Nanobody replacements against ribonuclease VapC

The target is ribonuclease VapC from Planctomycetales: MHPRTLLDTDVLSGLMKRNQTALNRARKYLSIHQSFTISLMTRFELMRGLQVKQASAQLAAFAVFCNNNVVLPLNDNVIVRAAEIYADLYRRGALIPDADILIAATAIENDLVLATNNVDDFARIADLQIDNWLTSS

The starting nanobody, numbered sequentially along its chain: QVQLQESGGGLVQAGGSLRLSCAASGNDIDDYAFGWYRQAPGKEREFVAGIASFFSGSADSVKGRFTISRDNAKNTVYLQMNSLKPEDTAVYYCAAEDGDYGLRYWGQGTQVTVSS

The two are predicted to dock like this:
Amino acid sequence: MHPRTLLDTDVLSGLMKRNQTALNRARKYLSIHQSFTISLMTRFELMRGLQVKQASAQLAAFAVFCNNNVVLPLNDNVIVRAAEIYADLYRRGALIPDADILIAATAIENDLVLATNNVDDFARIADLQIDNWLTSS
Amino acid sequence: QVQLQESGGGLVQAGGSLRLSCAASGNDIDDYAFGWYRQAPGKEREFVAGIASFFSGSADSVKGRFTISRDNAKNTVYLQMNSLKPEDTAVYYCAAEDGDYGLRYWGQGTQVTVSS
């Protein structure tokens, strides 16, 4: 079973570094869905790290990736959902970084499973389905 | 720790094609991304194309004409150059980027000369 999935930054970074578990999951996913999906937050996070390192080859590869795959916006629905998630986590004393909240809200509002290695943080969010492409199922 | 050796340069007529090779060796080379750069006389070195895993891209000036690829079994990176123009004349360098330090290693370069 291969549900529609949002890739977060650590999974995408693993693909670029040729992590074999991630590559195997990616191949299976593309046999069904034709393209990957990431959030605009993940685009920002990967680009900023590559810019700091002056990694021109990886930046060029990532730009083509973004052009050939789906990059979801931070629209009003996502922002409203992110604020609700923030408030719930705040009241429970379980806050996670704002970028992660925005990624989770993107997944929920677009009916996507979130592929991440940061399972413990994201598990705090109700209504979020999580998968880990960096570990064997 | 990583060594890069370019080959395949030479003289070619405008409109022609040429394939450059970059043989890579060293520790953990499977984890590296690779790029091709070029430097024309009197100009600064400029990025041409890059590959990271199965993702790749090229600079606008060569888009549609140059393609980067990698053969992991041979540890070799290629630059296929088609529809060559005199302005493509330069020394072409292979470079390796790692995930922690970015751009770290350079080859010696191979000359490409495109005559009109």
């Amino acid at each position: 079973m291969h549900p529609r999935t949002l890739l977060d930054t650590d999974v995408l970074s693993g693909l670029m570094k040729r992590n074999q578990t991630a590559l195997n999951r990616a191949r299976k996913y593309l046999s069904i869905h034709q393209s990957f999906t990431i959030s605009l937050m993940t685009r920002f996070e990967l680009m900023r790290g590559l810019q700091v390192k002056q990694a021109s080859a990886q930046l060029a590869a990532f730009a083509v990736f973004c052009n050939n795959n789906v990059v979801l916006p931070l629209n009003d629905n996502v922002i409203v959902r992110a604020a609700e998630i923030y408030a719930d986590l705040y009241r429970r004393g379980a806050l996670i970084p704002d970028a992660d909240i925005l990624i989770a809200a993107t997944a929920i509002e677009n009916d996507l499973v979130l592929a991440t290695n940061n399972v413990d943080d994201f598990a705090r969010i109700a209504d979020l389905q999580i998968d880990n492409w960096l570990t064997s199922s | 720790q990583v060594q890069l050796q370019e080959s395949g340069g030479g003289l070619v007529q405008a409109g022609g094609s040429l394939r450059l090779s970059c043989a890579a060796s060293g520790n953990d080379i499977d984890d590296y991304a690779f790029g091709w750069y070029r430097q024309a006389p009197g100009k600064e070195r400029e990025f041409v194309a890059g590959i990271a895993s199965f993702f790749s891209g090229s600079a606008d000036s060569v888009k549609g004409r140059f393609t980067i690829s990698r053969d992991n079994a041979k540890n070799t990176v290629y630059l296929q150059m088609n529809s060559l123009k005199p302005e493509d004349t330069a020394v072409y360098y292979c470079a390796a980027e790692d995930g922690d330090y970015g751009l770290r290693y350079w080859g010696q370069g191979t000359q490409v000369t495109v005559s009109s």

All structures and binding effects here are computed rather than measured, reflecting how a structure prediction model judges the interface.

1. What does Leu103Phe do in the binder's CDR3? The modelled interface is essentially unchanged, so the starting sequence remains the working design. Leucine only grazes target Lys53 and Gln54, and phenylalanine finds no lasting contact, suggesting that little depends on this side chain.

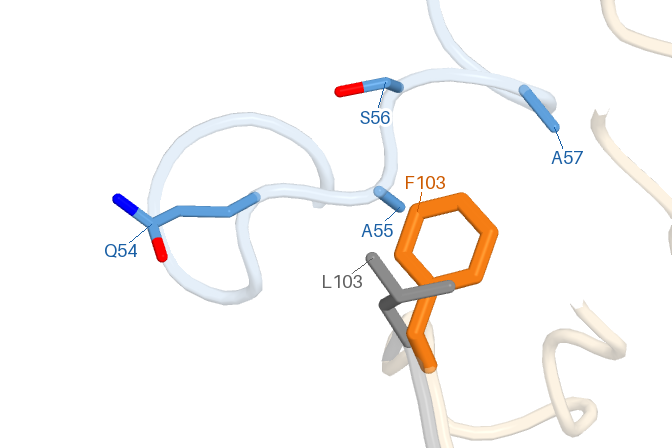
Leu103Phe near target Gln54 to Ala57, with the old side chain gray, the new one orange and target residues blue. Each close-up shows one of several predicted models, with close polar atoms joined by dashes; the text counts only contacts that most of the models share.

2. How does Gly35Gln + Ile51Met + Glu97Gly fare? It is a far poorer predicted binder, with no reliable placement on the target. Binder Gly35 and Ile51 only brush target Ala57, but Glu97 hydrogen-bonds to the target backbone at Ser56, Ala57 and Gln58. A carboxylate suits the exposed amides at a helix's start, so its loss is the likeliest cause, though not an isolated one.

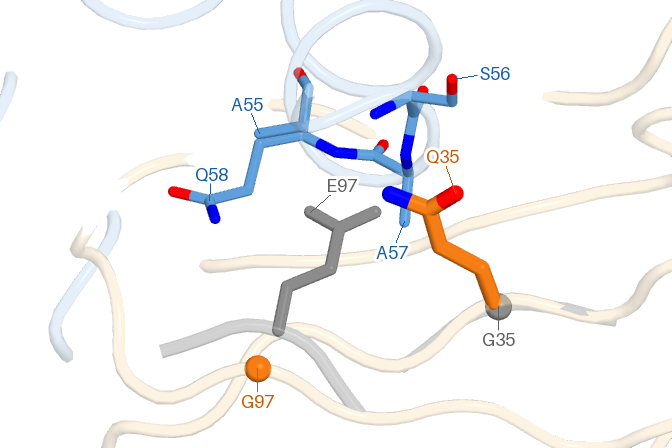
Glu97Gly and Gly35Gln, overlaid on the earlier pose beside target Ala55 to Gln58.

3. What comes of Asp31Tyr + Ser56Leu + Gly102Ser? By the model, this candidate is much less likely to bind. The original residues lie lightly against target Lys17, the Ala60 to Val64 stretch and Lys53, respectively. Each replacement adds bulk, but with no dependable pose, crowding is only a guess.

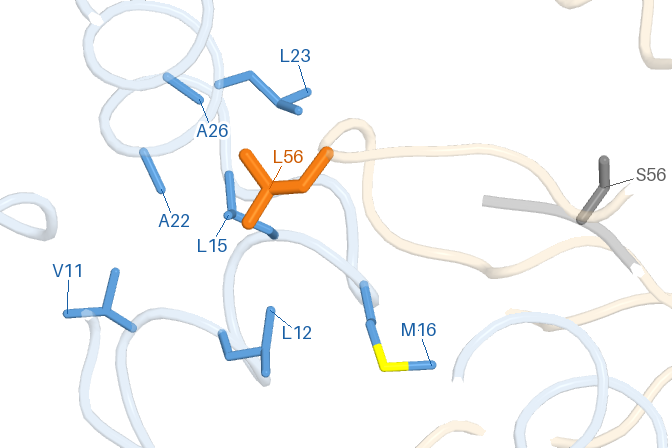
Ser56Leu superimposed on the earlier pose, with target Leu12, Leu15, Met16 and Leu23.

4. What about Phe55Tyr + Gly99Leu + Tyr101Thr? The modelled interface improves, and this becomes the working design. In CDR2, Tyr55 keeps the ring against target Ala61 and Phe65, trades Leu12, Leu15 and Met16 for Val64, and hydrogen-bonds to Asn69. In CDR3, Leu99 retains a backbone bond to target Lys53 and adds packing on Gln58, while position 101 stays peripheral. Binder Arg104 also gains a bond to target Gln54's backbone. No single replacement can be credited from this candidate.

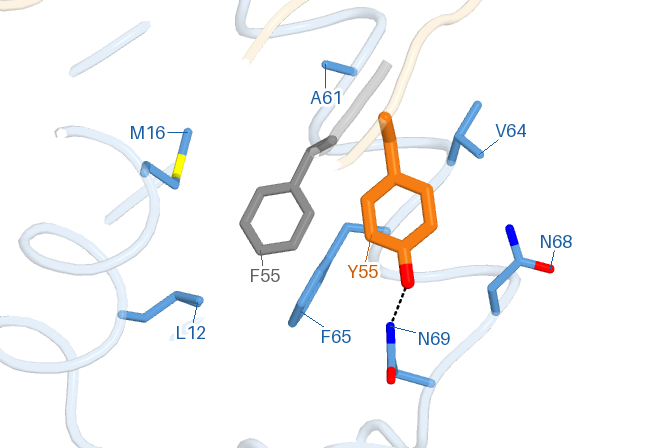
Phe55Tyr among target Met16, Ala61, Val64, Phe65 and Asn69.

5. How does Gly50Thr in CDR2 affect things? The modelled interface deteriorates sharply. Glycine skims target Ala57, whereas threonine presses against Ala61. Contacts appear at target Met16 and Arg18, but binder Phe47 loses target Ser56 and Ala57, and binder Tyr55 loses Val64. The branched side chain may push the binder off its seat on the helix.

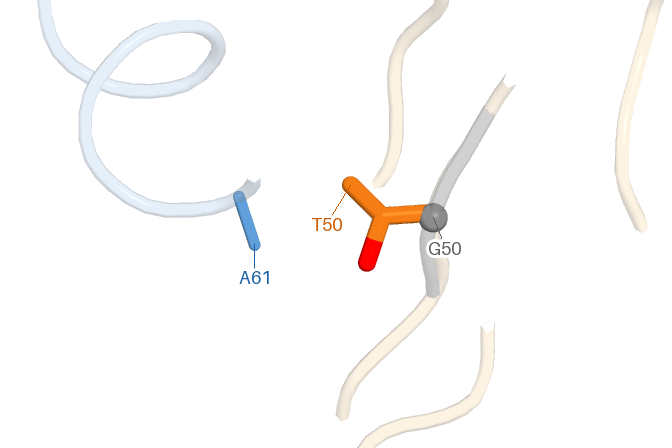
Gly50Thr beside target Ala61, with the old binder overlaid on the new pose.

6. What happens with Ser53Leu, also in CDR2? It gives a better predicted binder and is carried forward. Serine rests against target Met16, while leucine lightly reaches Leu15, Met16, Arg18 and Leu23. A nonpolar side chain plausibly suits this largely hydrophobic patch, although the contacts are faint.

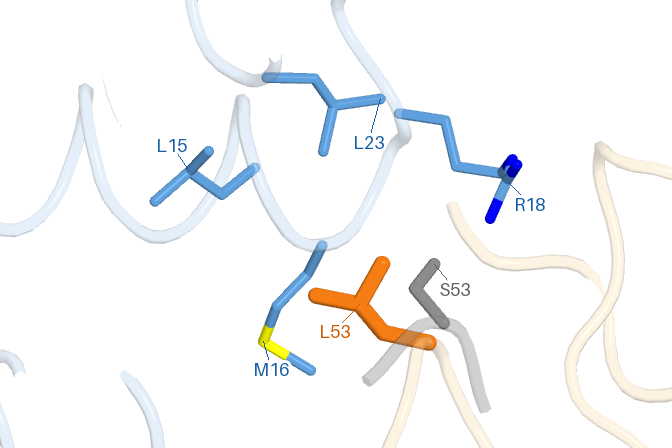
Ser53Leu with target Leu15, Met16, Arg18 and Leu23.

7. Where does Ala33Ser + Leu99Phe + Gly102Asn lead? Binding becomes much less likely, by the model, and no trustworthy pose emerges. In the working design, Leu99 fits against target Lys17 and Gln58, while the other two residues make only glancing contact. A rigid ring may fit poorly there, but all three replacements are suspects.

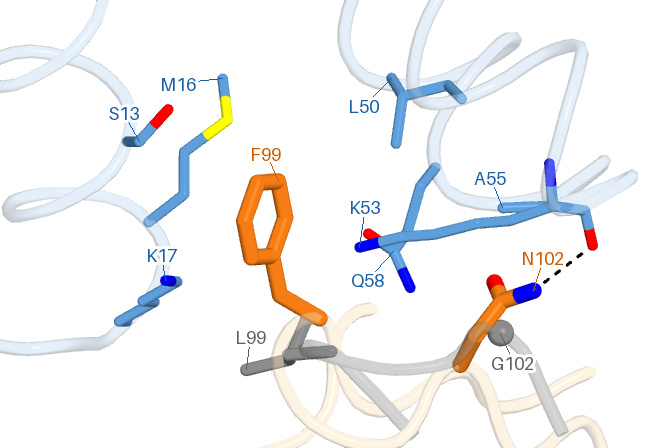
Leu99Phe and Gly102Asn near target Lys17, Lys53, Ala55 and Gln58.

8. And Leu99Arg alone? This is a much poorer predicted binder. Arginine stays against target Lys17 and makes hydrogen bonds with Met16 and Lys53, but gives up the packing on Gln58. That loss, or a positive charge near two lysines, may outweigh the new bonds.

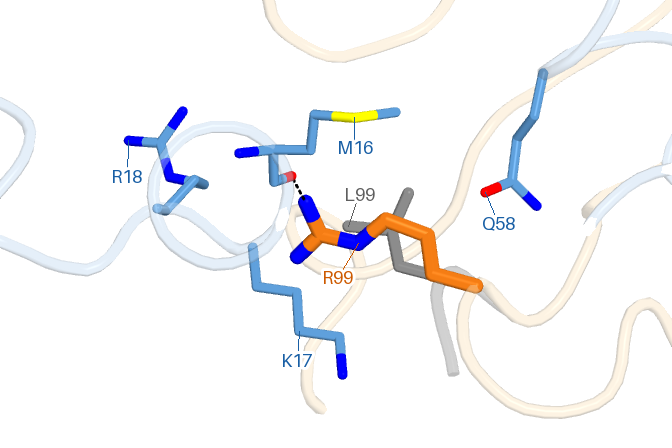
Leu99Arg beside target Met16, Lys17, Arg18 and Gln58.

9. What follows from Gly35Pro + Leu99Met + Gly102Ala? The modelled interface deteriorates greatly. Pro35 meets target Ala57, Ala102 meets Lys53 and Ala55, and Met99 keeps Gln58 while exchanging Lys17 for a backbone bond to Lys53. However, binder Glu97 loses target Ala55 and its bond to Ser56, and binder Tyr55 leaves Ala61. The new packing seems to come at the expense of more valuable contacts.

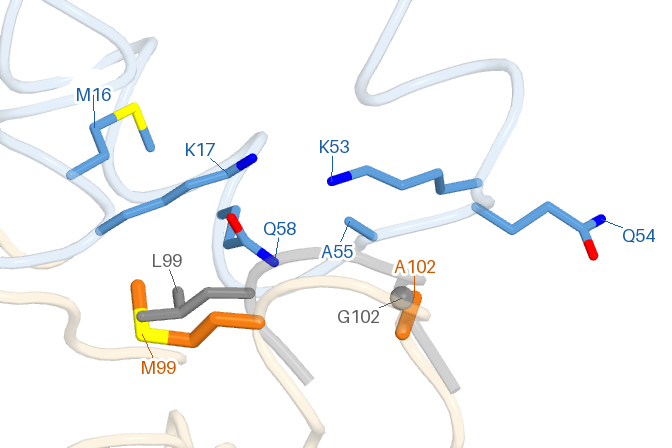
Leu99Met and Gly102Ala with target Lys17, Lys53, Ala55 and Gln58.

10. What does the reversal Tyr55Phe show? The candidate is less likely to bind, by the model, so tyrosine stays. Both rings lie against target Ala61, Val64 and Phe65, but phenylalanine cannot hydrogen-bond to Asn69. The hydroxyl therefore appears useful in this setting.

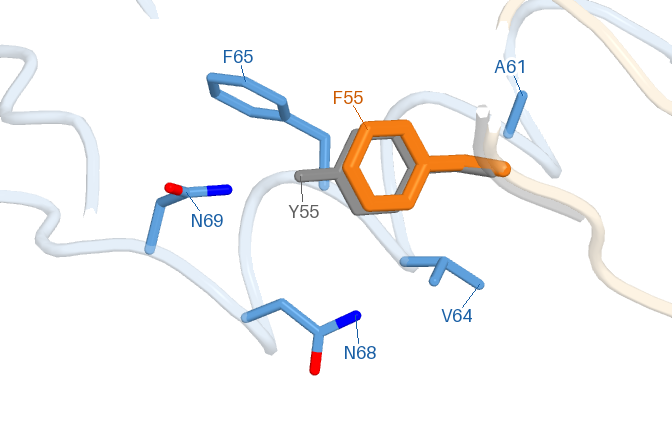
Tyr55Phe facing target Ala61, Val64, Phe65 and Asn69.

11. How does Asp28Ser + Phe34Met + Ser56Ala compare? It is a better predicted binder and becomes the working design. Position 28 remains out of steady contact, Met34 still grazes target Ala57, and Ala56 only brushes target Val64. The benefit may be indirect: binder Asp30 gains a salt bridge to target Arg18, binder Tyr37 settles against target Ser56, and the binder's Asp98 backbone bonds to target Gln58.

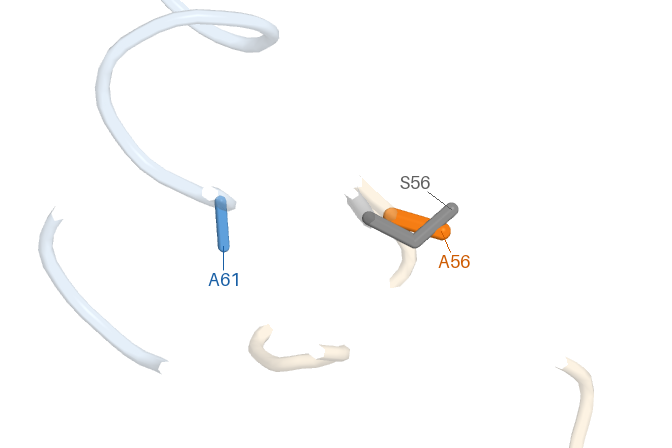
Ser56Ala near target Ala61.

12. What is the effect of Phe54Glu + Gly102Ala + Leu103Tyr? The modelled interface improves, and all three join the working design. Binder positions 54 and 103 have no stable contact before or after. Ala102 turns a light touch on target Lys53 and Ala55 into packing, a plausible but unisolated contribution. Binder Arg104 gains a hydrogen bond to target Ser56, while binder Tyr55 loses its bond to Asn69.

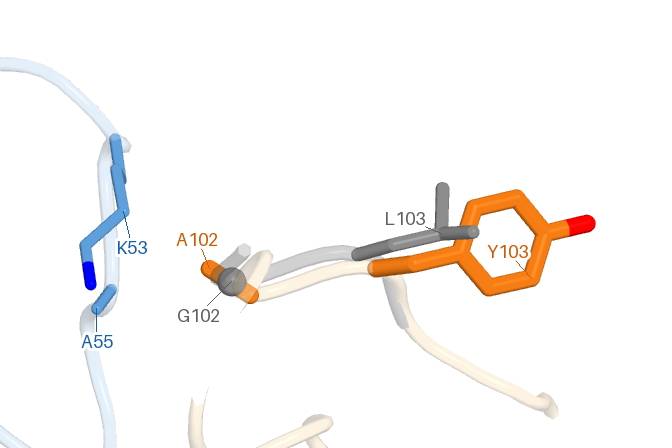
Gly102Ala and Leu103Tyr with target Lys53 and Ala55.

13. How does Tyr55Ser turn out? It yields a poorer predicted binder. Serine still contacts target Ala61 and Val64 but no longer reaches Phe65. The aromatic ring thus seems valuable even without the Asn69 bond.

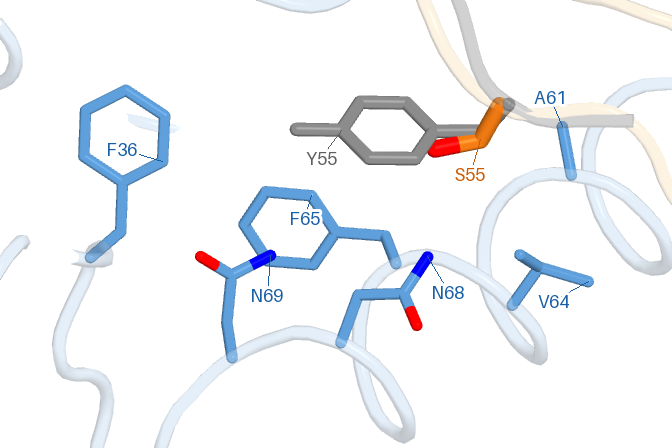
Tyr55Ser beside target Ala61, Val64, Phe65 and Asn69.

14. What does Ala33Ile + Ala56Leu + Arg104Ser bring? The modelled interface deteriorates severely, and the binder shifts. Ile33 keeps target Gln58 but loses Ala57, Leu56 reaches target Phe65, and Ser104 drops arginine's bonds to target Gln54 and Ser56. Framework Tyr37 and Phe47 also lose packing at the start of the target helix. Added bulk, lost bonds or both could be responsible.

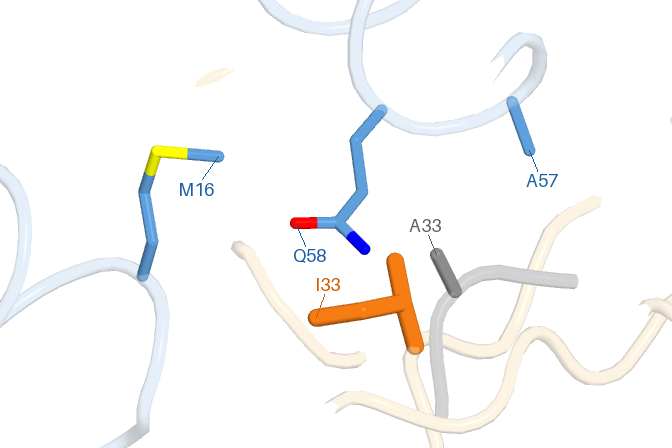
Ala33Ile near target Met16, Ala57 and Gln58.

15. What about Asp30Tyr + Gly35Trp + Gly57Ile? The model finds binding far less likely and cannot place the candidate reliably. Tyrosine lacks the charge for Asp30's salt bridge to target Arg18. The two glycines lie close to the target helix at Ala57, Ala60 and Val64, where large side chains may not fit.

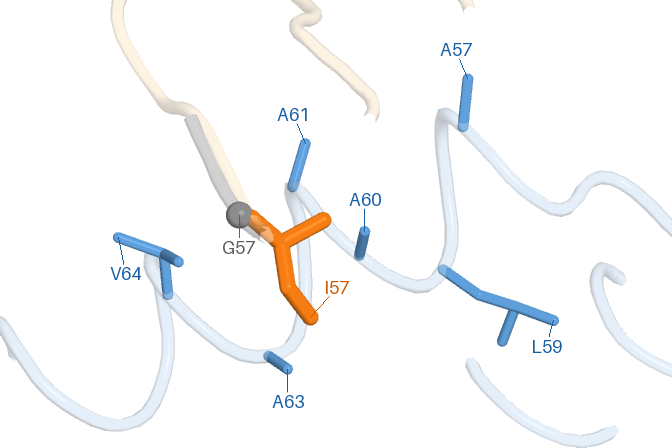
Gly57Ile overlaid on the earlier pose, with target Ala57, Ala60, Ala61 and Val64.

16. How does Gly35Thr + Tyr55Phe + Asp100Gln perform? It is a far poorer predicted binder, with an uncertain pose. Neutral glutamine cannot reproduce Asp100's salt bridge to target Lys17, threonine adds bulk beside target Ala57, and position 55 loses its hydroxyl. Their separate shares are unknown.

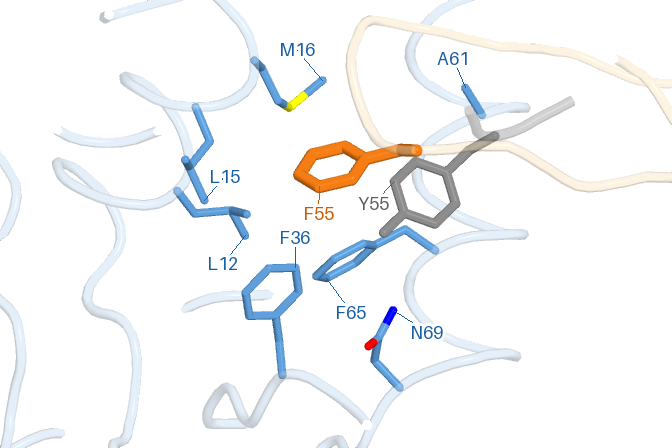
Tyr55Phe among target Leu15, Met16, Ala61, Phe65 and Asn69.

17. What results from Ala56Tyr + Glu97Phe + Arg104Thr? By the model, the candidate is much less likely to bind and has no settled pose. Phenylalanine cannot make Glu97's side-chain hydrogen bonds, threonine lacks arginine's reach toward target Gln54 and Ser56, and tyrosine adds bulk near target Val64. Any of these may contribute.

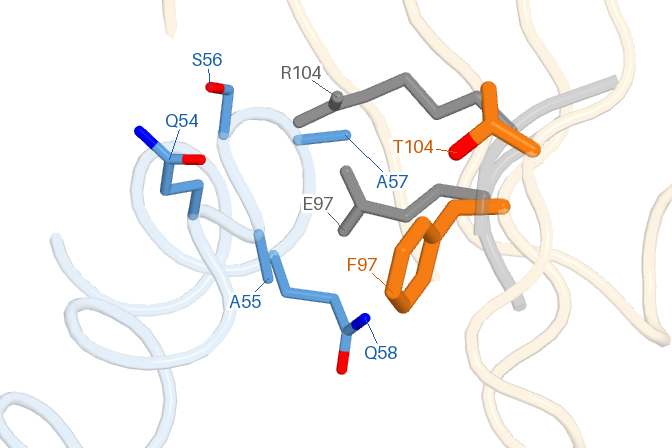
Glu97Phe and Arg104Thr superimposed on the earlier pose beside target Gln54 to Gln58.

The best design overall is candidate 12, a far better predicted binder than the start, with a confidently modelled interface. It carries Asp28Ser + Phe34Met + Ser53Leu + Phe54Glu + Phe55Tyr + Ser56Ala + Gly99Leu + Tyr101Thr + Gly102Ala + Leu103Tyr.

Its sequence is: QVQLQESGGGLVQAGGSLRLSCAASGNSIDDYAMGWYRQAPGKEREFVAGIALEYAGSADSVKGRFTISRDNAKNTVYLQMNSLKPEDTAVYYCAAEDLDTAYRYWGQGTQVTVSS

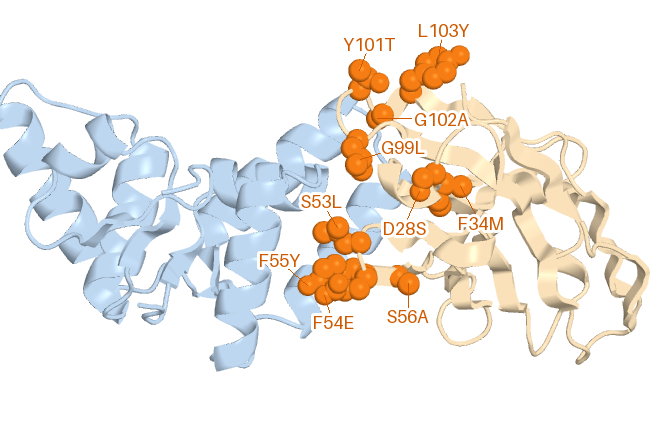
The final complex, with the target pale blue, the binder pale orange and side chains that differ from the start as orange spheres.

What does this target want from a binder? The predictions favor a close fit along the target helix beginning at Ser56. Binder Glu97 bonds to its first turn, supported by Arg104, while the rings of Tyr37, Phe47 and Tyr55 cover its surface. At position 55, tyrosine is preferred to phenylalanine or serine. Acidic binder residues Asp30 and Asp100 pair with target Arg18 and Lys17, and leucines at binder positions 53 and 99 and alanine at 102 supply nonpolar contact.

The predictions disfavor threonine at binder position 50 and arginine at 99. Less directly, since the evidence comes from combined replacements, they favor keeping binder positions 33, 35, 56 and 57 small and leaving the charges at 30, 97, 100 and 104 in place.